Q: Which surface of the target does the binder cover?

A: In this Trifolium ribonuclease H, it covers an exposed β-strand and the neighboring helices, adding a strand of its own alongside the target's. All structures and binding outcomes here are computational estimates, and none has been measured.

Q: The target is: MLSQQLVAWSCPPNGYVCLNVDGSLLGSPQSTGFGGLIRNSFGSFLGGFYGVASQASILYGEIMAMLHGLELCWDKGFKHVICLSDSLQTVTLVKNGVSPHHKFANEVISIRQLLDRDWNVVINHTLREGNACADMLAKIWELTLSLPL

The starting binder, our first incumbent, is: MSRRDRDRERDRERREREERLLERGFEKITIEEFEELLRRREESGSTGPILIIFEFDDDEIVIYRFKNDGDPDAISRAFLRRLARQ

Could Arg24 to His give the binder a tighter hold on the target?

A: No, a far looser hold is predicted. Arg24, in the binder's first helix, forms a salt bridge with target Asp75. Shorter and mostly neutral, histidine probably cannot replace it, and no reliable complex emerges.

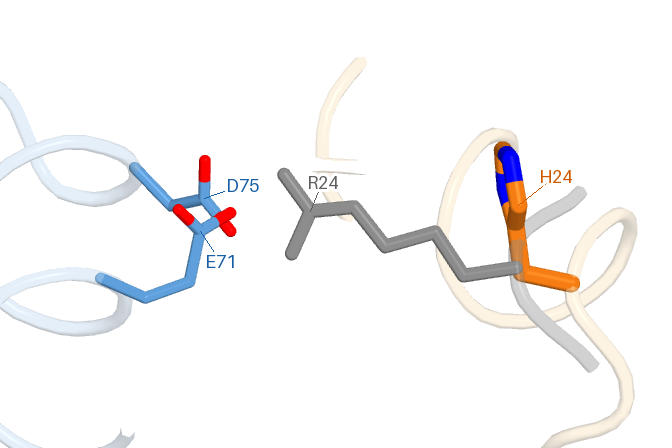
Arg24 to His near target Glu71 and Asp75, with the old side chain gray, the new one orange and target residues blue. The close-ups each come from a single predicted structure, whose polar contacts are dashed; the text follows the consensus of the predictions, so the two can differ.

Q: Gain, loss or no change from Phe79 to Arg?

A: A predicted gain, making this the incumbent. In the binder's third helix, phenylalanine rests against target Leu67. Arginine keeps that contact and adds a salt bridge to target Glu71, so it seems suited to a spot where greasy and acidic surfaces meet.

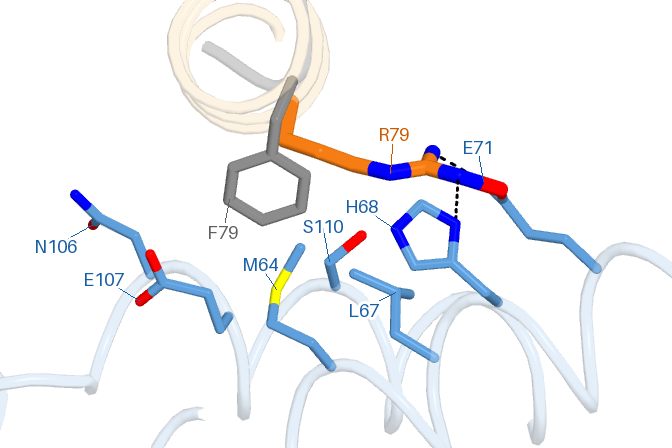
Phe79 to Arg near target Leu67, His68 and Glu71.

Q: Tell me whether combining Ile50 to Phe, Ile61 to Leu and Arg79 to Val gains or loses affinity.

A: It loses predicted affinity, so the incumbent stays. Position 50, on the pairing strand, keeps its contacts, and 61 has no steady partner either way. Valine only grazes the target and gives up the bridge to its Glu71, a plausible cause, though the mutations come together and the binder shifts.

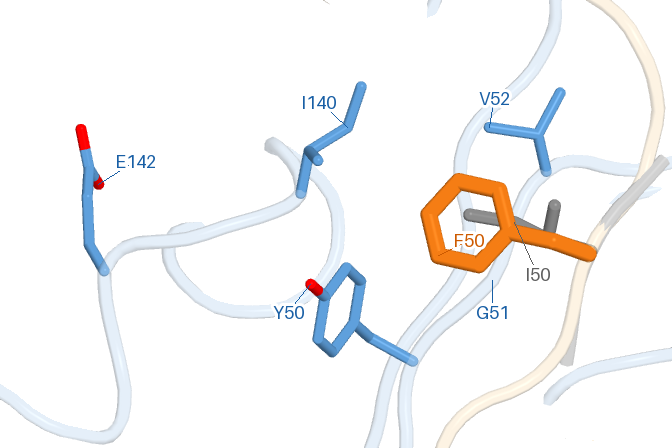
Ile50 to Phe beside target Tyr50, Gly51 and Val52.

Q: Do Pro49 to Leu, Ile61 to Leu and Arg79 to Gln leave the binder binding better or worse?

A: Far worse in the prediction, with no dependable placement. The loop proline that lies against target Ser54 is gone, as is the charge facing target Glu71. Either could matter.

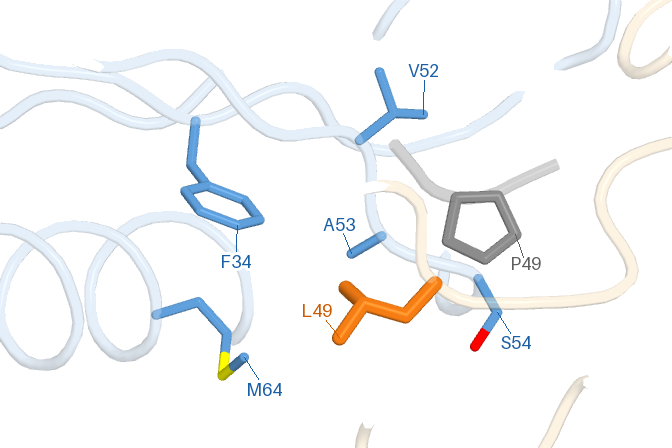
Pro49 to Leu near target Val52, Ala53 and Ser54.

Q: Would the Phe34 to Tyr variant bind better or worse than the incumbent?

A: Much worse, as modelled. Binder Phe34, in the second helix, has no steady target contact here. Tyrosine hydrogen-bonds to target Tyr50 and touches Leu145, but the binder moves and loses contacts elsewhere, including its Thr47 against target Ser31. The new bond may cost more than it returns.

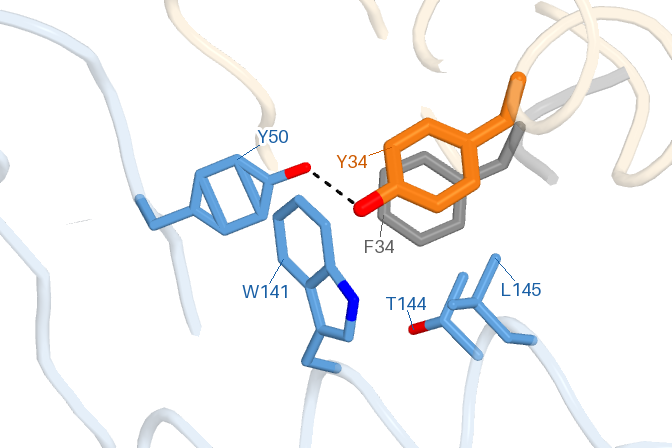
Phe34 to Tyr near target Tyr50, Trp141 and Leu145.

Q: Could Glu42 to Arg with Ile61 to Gly tighten the hold?

A: No, the computed hold is far looser. Neither original residue has a steady target partner. Arginine reaches the backbone of target Glu142, but binder Ile50 and Phe56 lose some packing. Glycine might destabilize the binder's third strand, though its effect is not isolated.

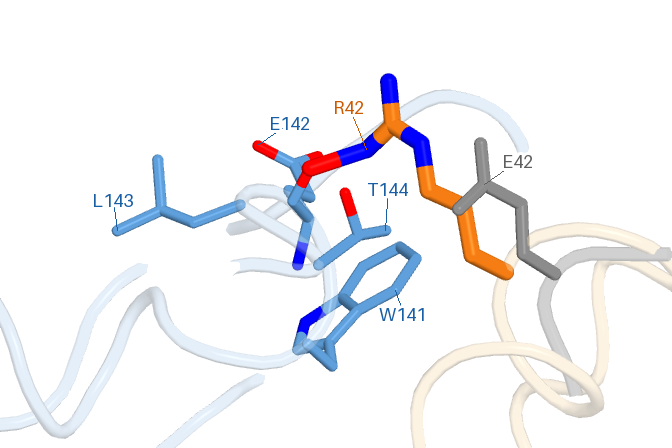
Glu42 to Arg near target Trp141 and Glu142.

Q: Gain, loss or no change from Glu55 to Arg?

A: A large predicted loss. Glu55, on the pairing strand, brushes target Leu46, Gly47 and Lys76. The variant finds no convincing fit, perhaps because arginine brings positive charge close to that lysine.

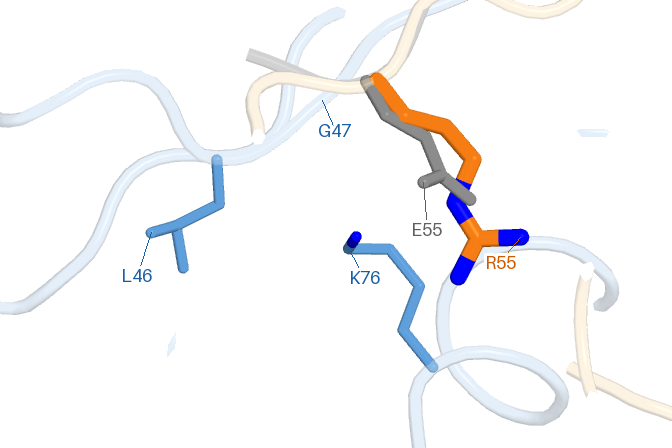
Glu55 to Arg, overlaid on the earlier design's pose, near target Leu46, Gly47 and Lys76.

Q: Does Glu42 to Gln with Phe54 to Ile gain or lose affinity?

A: It loses a great deal of predicted affinity, and its placement is uncertain. Binder Phe54 hydrogen-bonds through its backbone to target Gly48 and lies against Phe49, Tyr50 and Trp141. Isoleucine may fill that aromatic patch poorly, although the mutation at 42, which has no steady partner, could contribute.

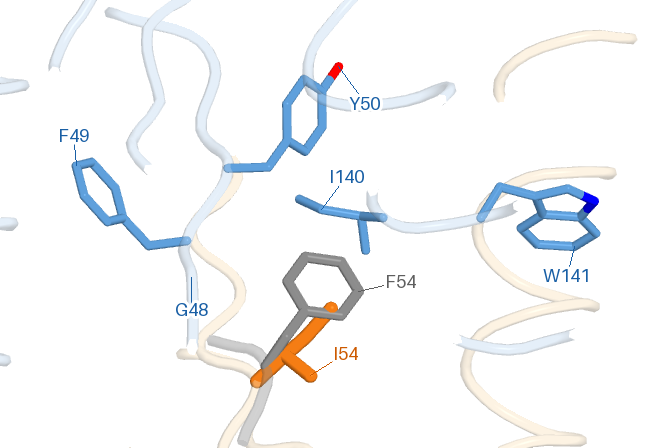
Phe54 to Ile among target Gly48, Phe49, Tyr50 and Trp141.

Q: Do Ile53 to Met, Phe54 to Tyr and Leu83 to Phe leave binding better or worse?

A: Far worse by prediction, without a trustworthy complex. In the incumbent, Ile53 only skims the target and Leu83 meets target Ser110. An added hydroxyl at 54 may suit its snug surroundings badly, but the three effects cannot be separated.

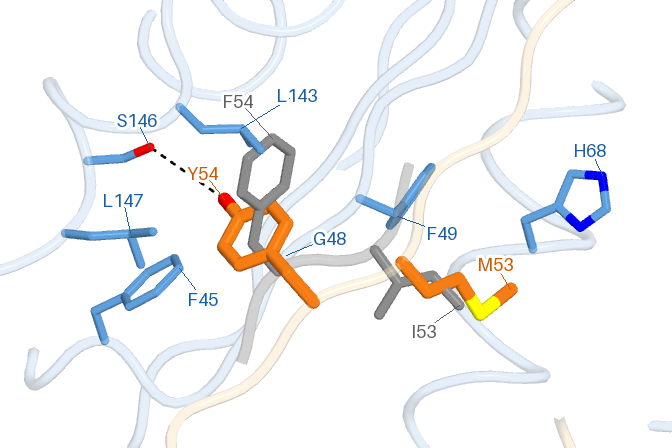
Phe54 to Tyr and Ile53 to Met near target Gly48, Phe49 and His68.

Q: Would Arg41 to Lys bind better or worse than the incumbent?

A: Much worse, the model suggests, with no settled binding position. Arg41, in the second helix, scarcely reaches target Val52, and lysine keeps its charge. The contacts do not explain this result.

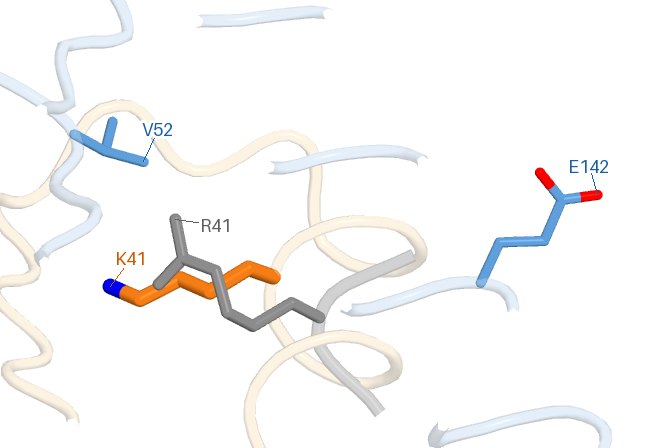
Arg41 to Lys near target Val52 and Glu142.

Q: Could Arg79 to Met give a tighter hold?

A: No, a far looser one is expected. Methionine lies against target Leu67 and His68 but cannot form the salt bridge to Glu71. Since this mutation comes alone, it suggests that arginine's charged tip matters beyond its greasy stem.

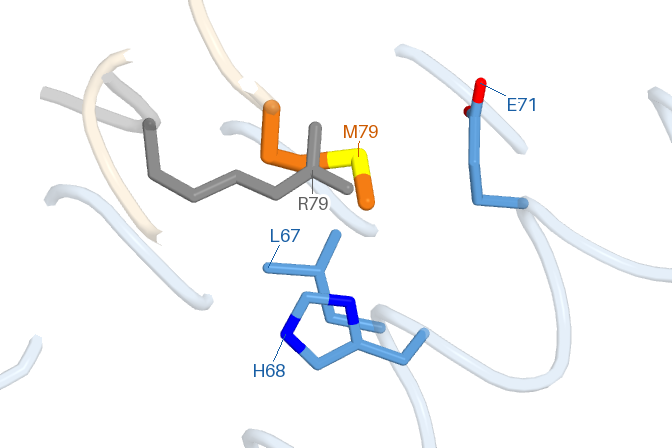
Arg79 to Met near target Leu67, His68 and Glu71, with the old binder overlaid on the new pose.

Q: Gain, loss or no change from Leu21 to Arg with Glu55 to Asp?

A: A computed gain, and both mutations enter the incumbent. Leu21 has no steady partner, whereas arginine forms a salt bridge with target Asp75. Aspartate turns a glancing contact with target Lys76 into another bridge. The binder shifts, and its Arg20 also pairs with Asp75. Matching charges probably explains the gain, but neither mutation earns the credit alone.

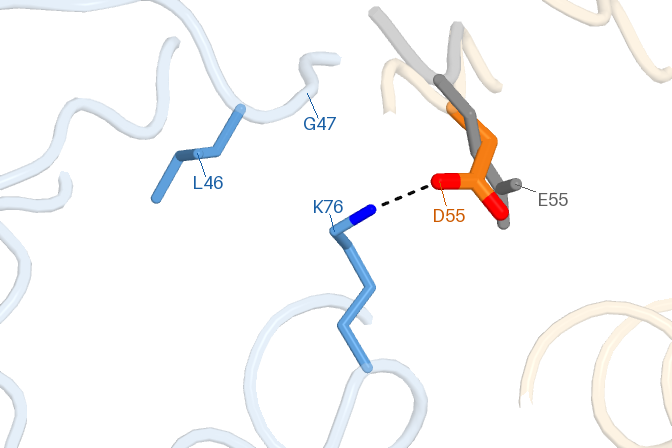
Glu55 to Asp near target Leu46, Gly47 and Lys76.

Q: Does Ile50 to Phe with Arg79 to Tyr gain or lose affinity?

A: It loses predicted affinity heavily. Phenylalanine keeps the same strand contacts, while tyrosine merely brushes target Glu71, and the binder moves. Losing the salt bridge is again a likely contributor.

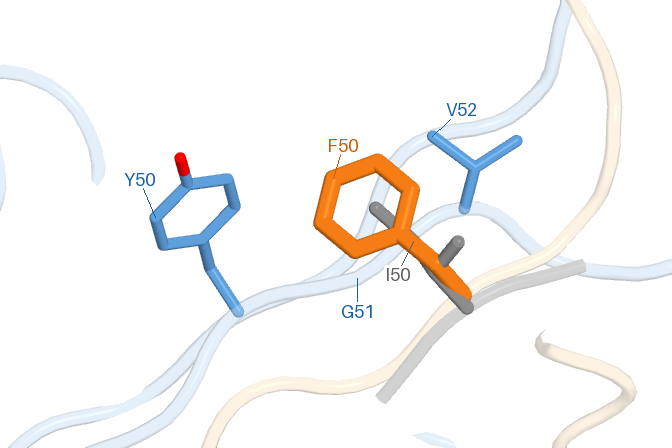
Ile50 to Phe against target Tyr50, Gly51 and Val52.

Q: Do Glu23 to Ala, Ile50 to Leu and Ile75 to Val leave binding better or worse?

A: Better in the prediction, so all three join the incumbent. Leucine keeps the backbone bond to target Val52 and the packing against Tyr50 and Val52, but drops Gly51. Position 23 has no steady partner, and valine gives up a faint touch on target His68. Binder Leu38 newly meets target Leu137, which may help, though the contacts offer no clear explanation.

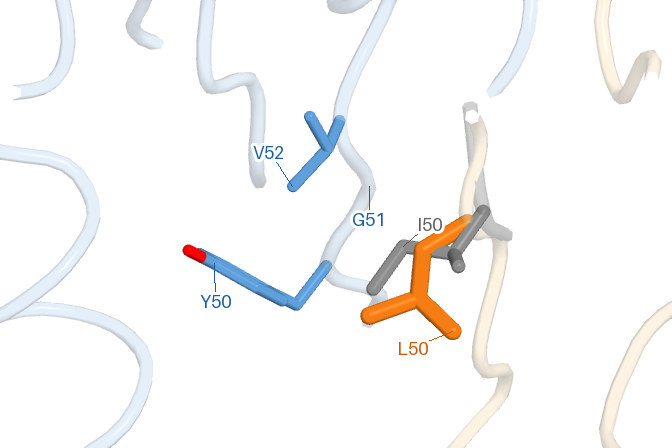
Ile50 to Leu beside target Tyr50, Gly51 and Val52.

Q: Would a variant with Arg20 to Phe, Phe56 to Lys and Leu83 to Tyr bind better or worse?

A: Far worse, as computed, with no credible arrangement. Binder Arg20 holds target Asp75 by a salt bridge and a bond to its backbone, while Phe56 nestles against target Phe45, Leu46 and Leu147. Removing charge from the first site and adding it to the greasy second could both hurt. Leu83 by now only grazes target Gln113.

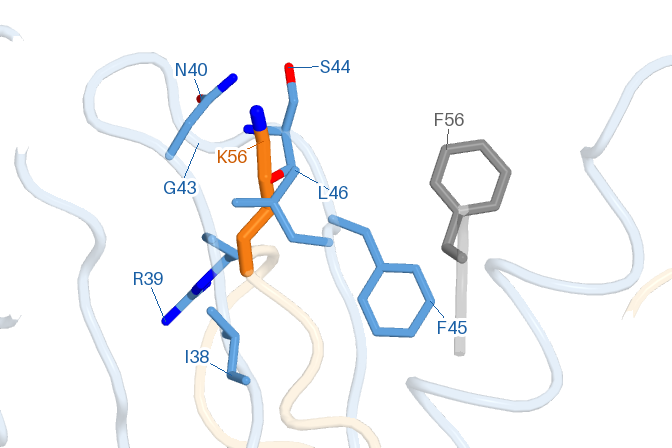
Phe56 to Lys, overlaid on the earlier design's pose, near target Phe45 and Leu46.

Q: Could Ile53 to Lys, Ile61 to Val and Arg79 to Glu tighten the hold?

A: No, the predicted hold is far looser and the placement unreliable. Glutamate would face the like charge of target Glu71, and lysine would sit near hydrophobic target Phe49 and Leu72. Valine also shortens a side chain that now rests on target Thr144. Any of these might contribute.

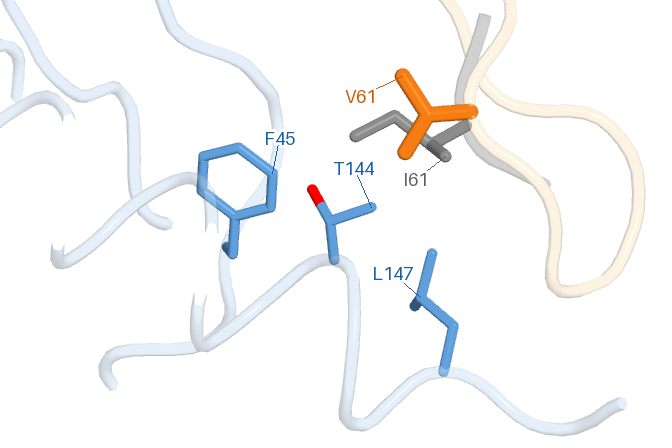
Ile61 to Val, overlaid on the earlier design's pose, near target Phe45, Thr144 and Leu147.

Q: Gain, loss or no change from Ile29 to Val with Ile61 to Leu?

A: A large modelled loss. Loop position 29 has no steady partner either way, while 61 trades target Thr144 for Phe45. The binder shifts, breaking its Arg24 bridge to target Asp75 and its Ile31 contact with target Trp141. That rearrangement may explain the cost of such mild mutations.

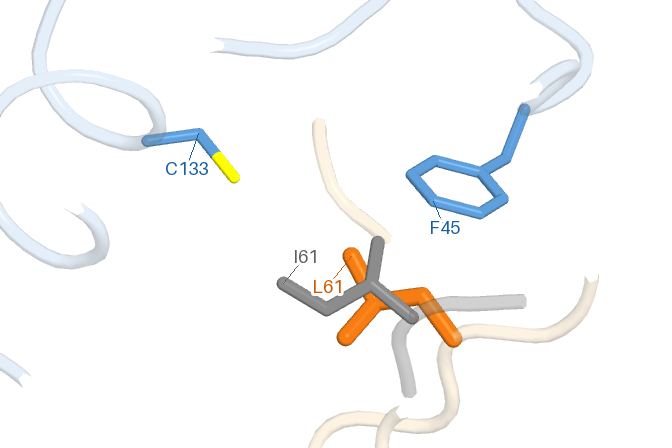
Ile61 to Leu near target Phe45 and Cys133, with the old binder overlaid on the new pose.

Q: Which design comes out best overall?

A: The one carrying Leu21 to Arg, Glu23 to Ala, Ile50 to Leu, Glu55 to Asp, Ile75 to Val and Phe79 to Arg. It is predicted to bind far better than the start, with a confidently modelled interface.

Its sequence is: MSRRDRDRERDRERREREERRLARGFEKITIEEFEELLRRREESGSTGPLLIIFDFDDDEIVIYRFKNDGDPDAVSRARLRRLARQ

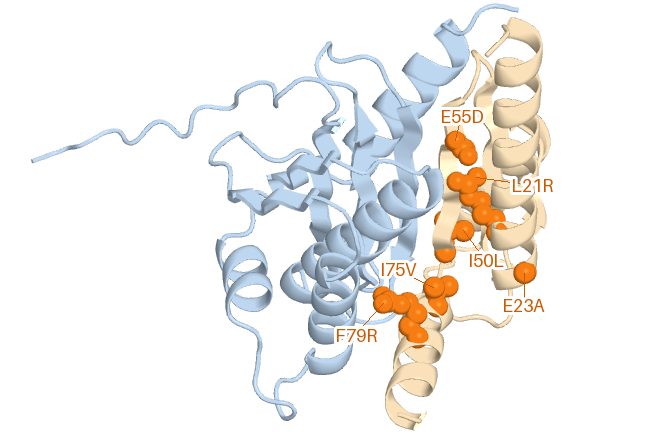
The final complex, with the target pale blue, the binder pale orange and side chains that differ from the start as orange spheres.

Q: What does this target want from a binder?

A: The predictions favor a hydrophobic strand flanked by matched charges. Binder positions 50, 52, 54 and 56 pair through their backbones with target Val52, Tyr50, Gly48 and Leu46. The best design has leucine at 50 and phenylalanine at 54 and 56, while its Ile31, Phe34 and Leu38 cover target Trp141 and Leu137.

Around that core, they favor arginine at 79 for target Glu71, arginines at 20, 21 and 24 for target Asp75, and an acidic residue at 55 for target Lys76. The arginines at 24 and 79 and the avoidance of positive charge at 55 have support from single mutations.

They disfavor removing those salt bridges and, less certainly, replacing the strand's phenylalanines or Ile61, which change only in combinations. Even Phe34 to Tyr and Arg41 to Lys fare badly, so neither a conservative mutation nor a new hydrogen bond should be assumed safe.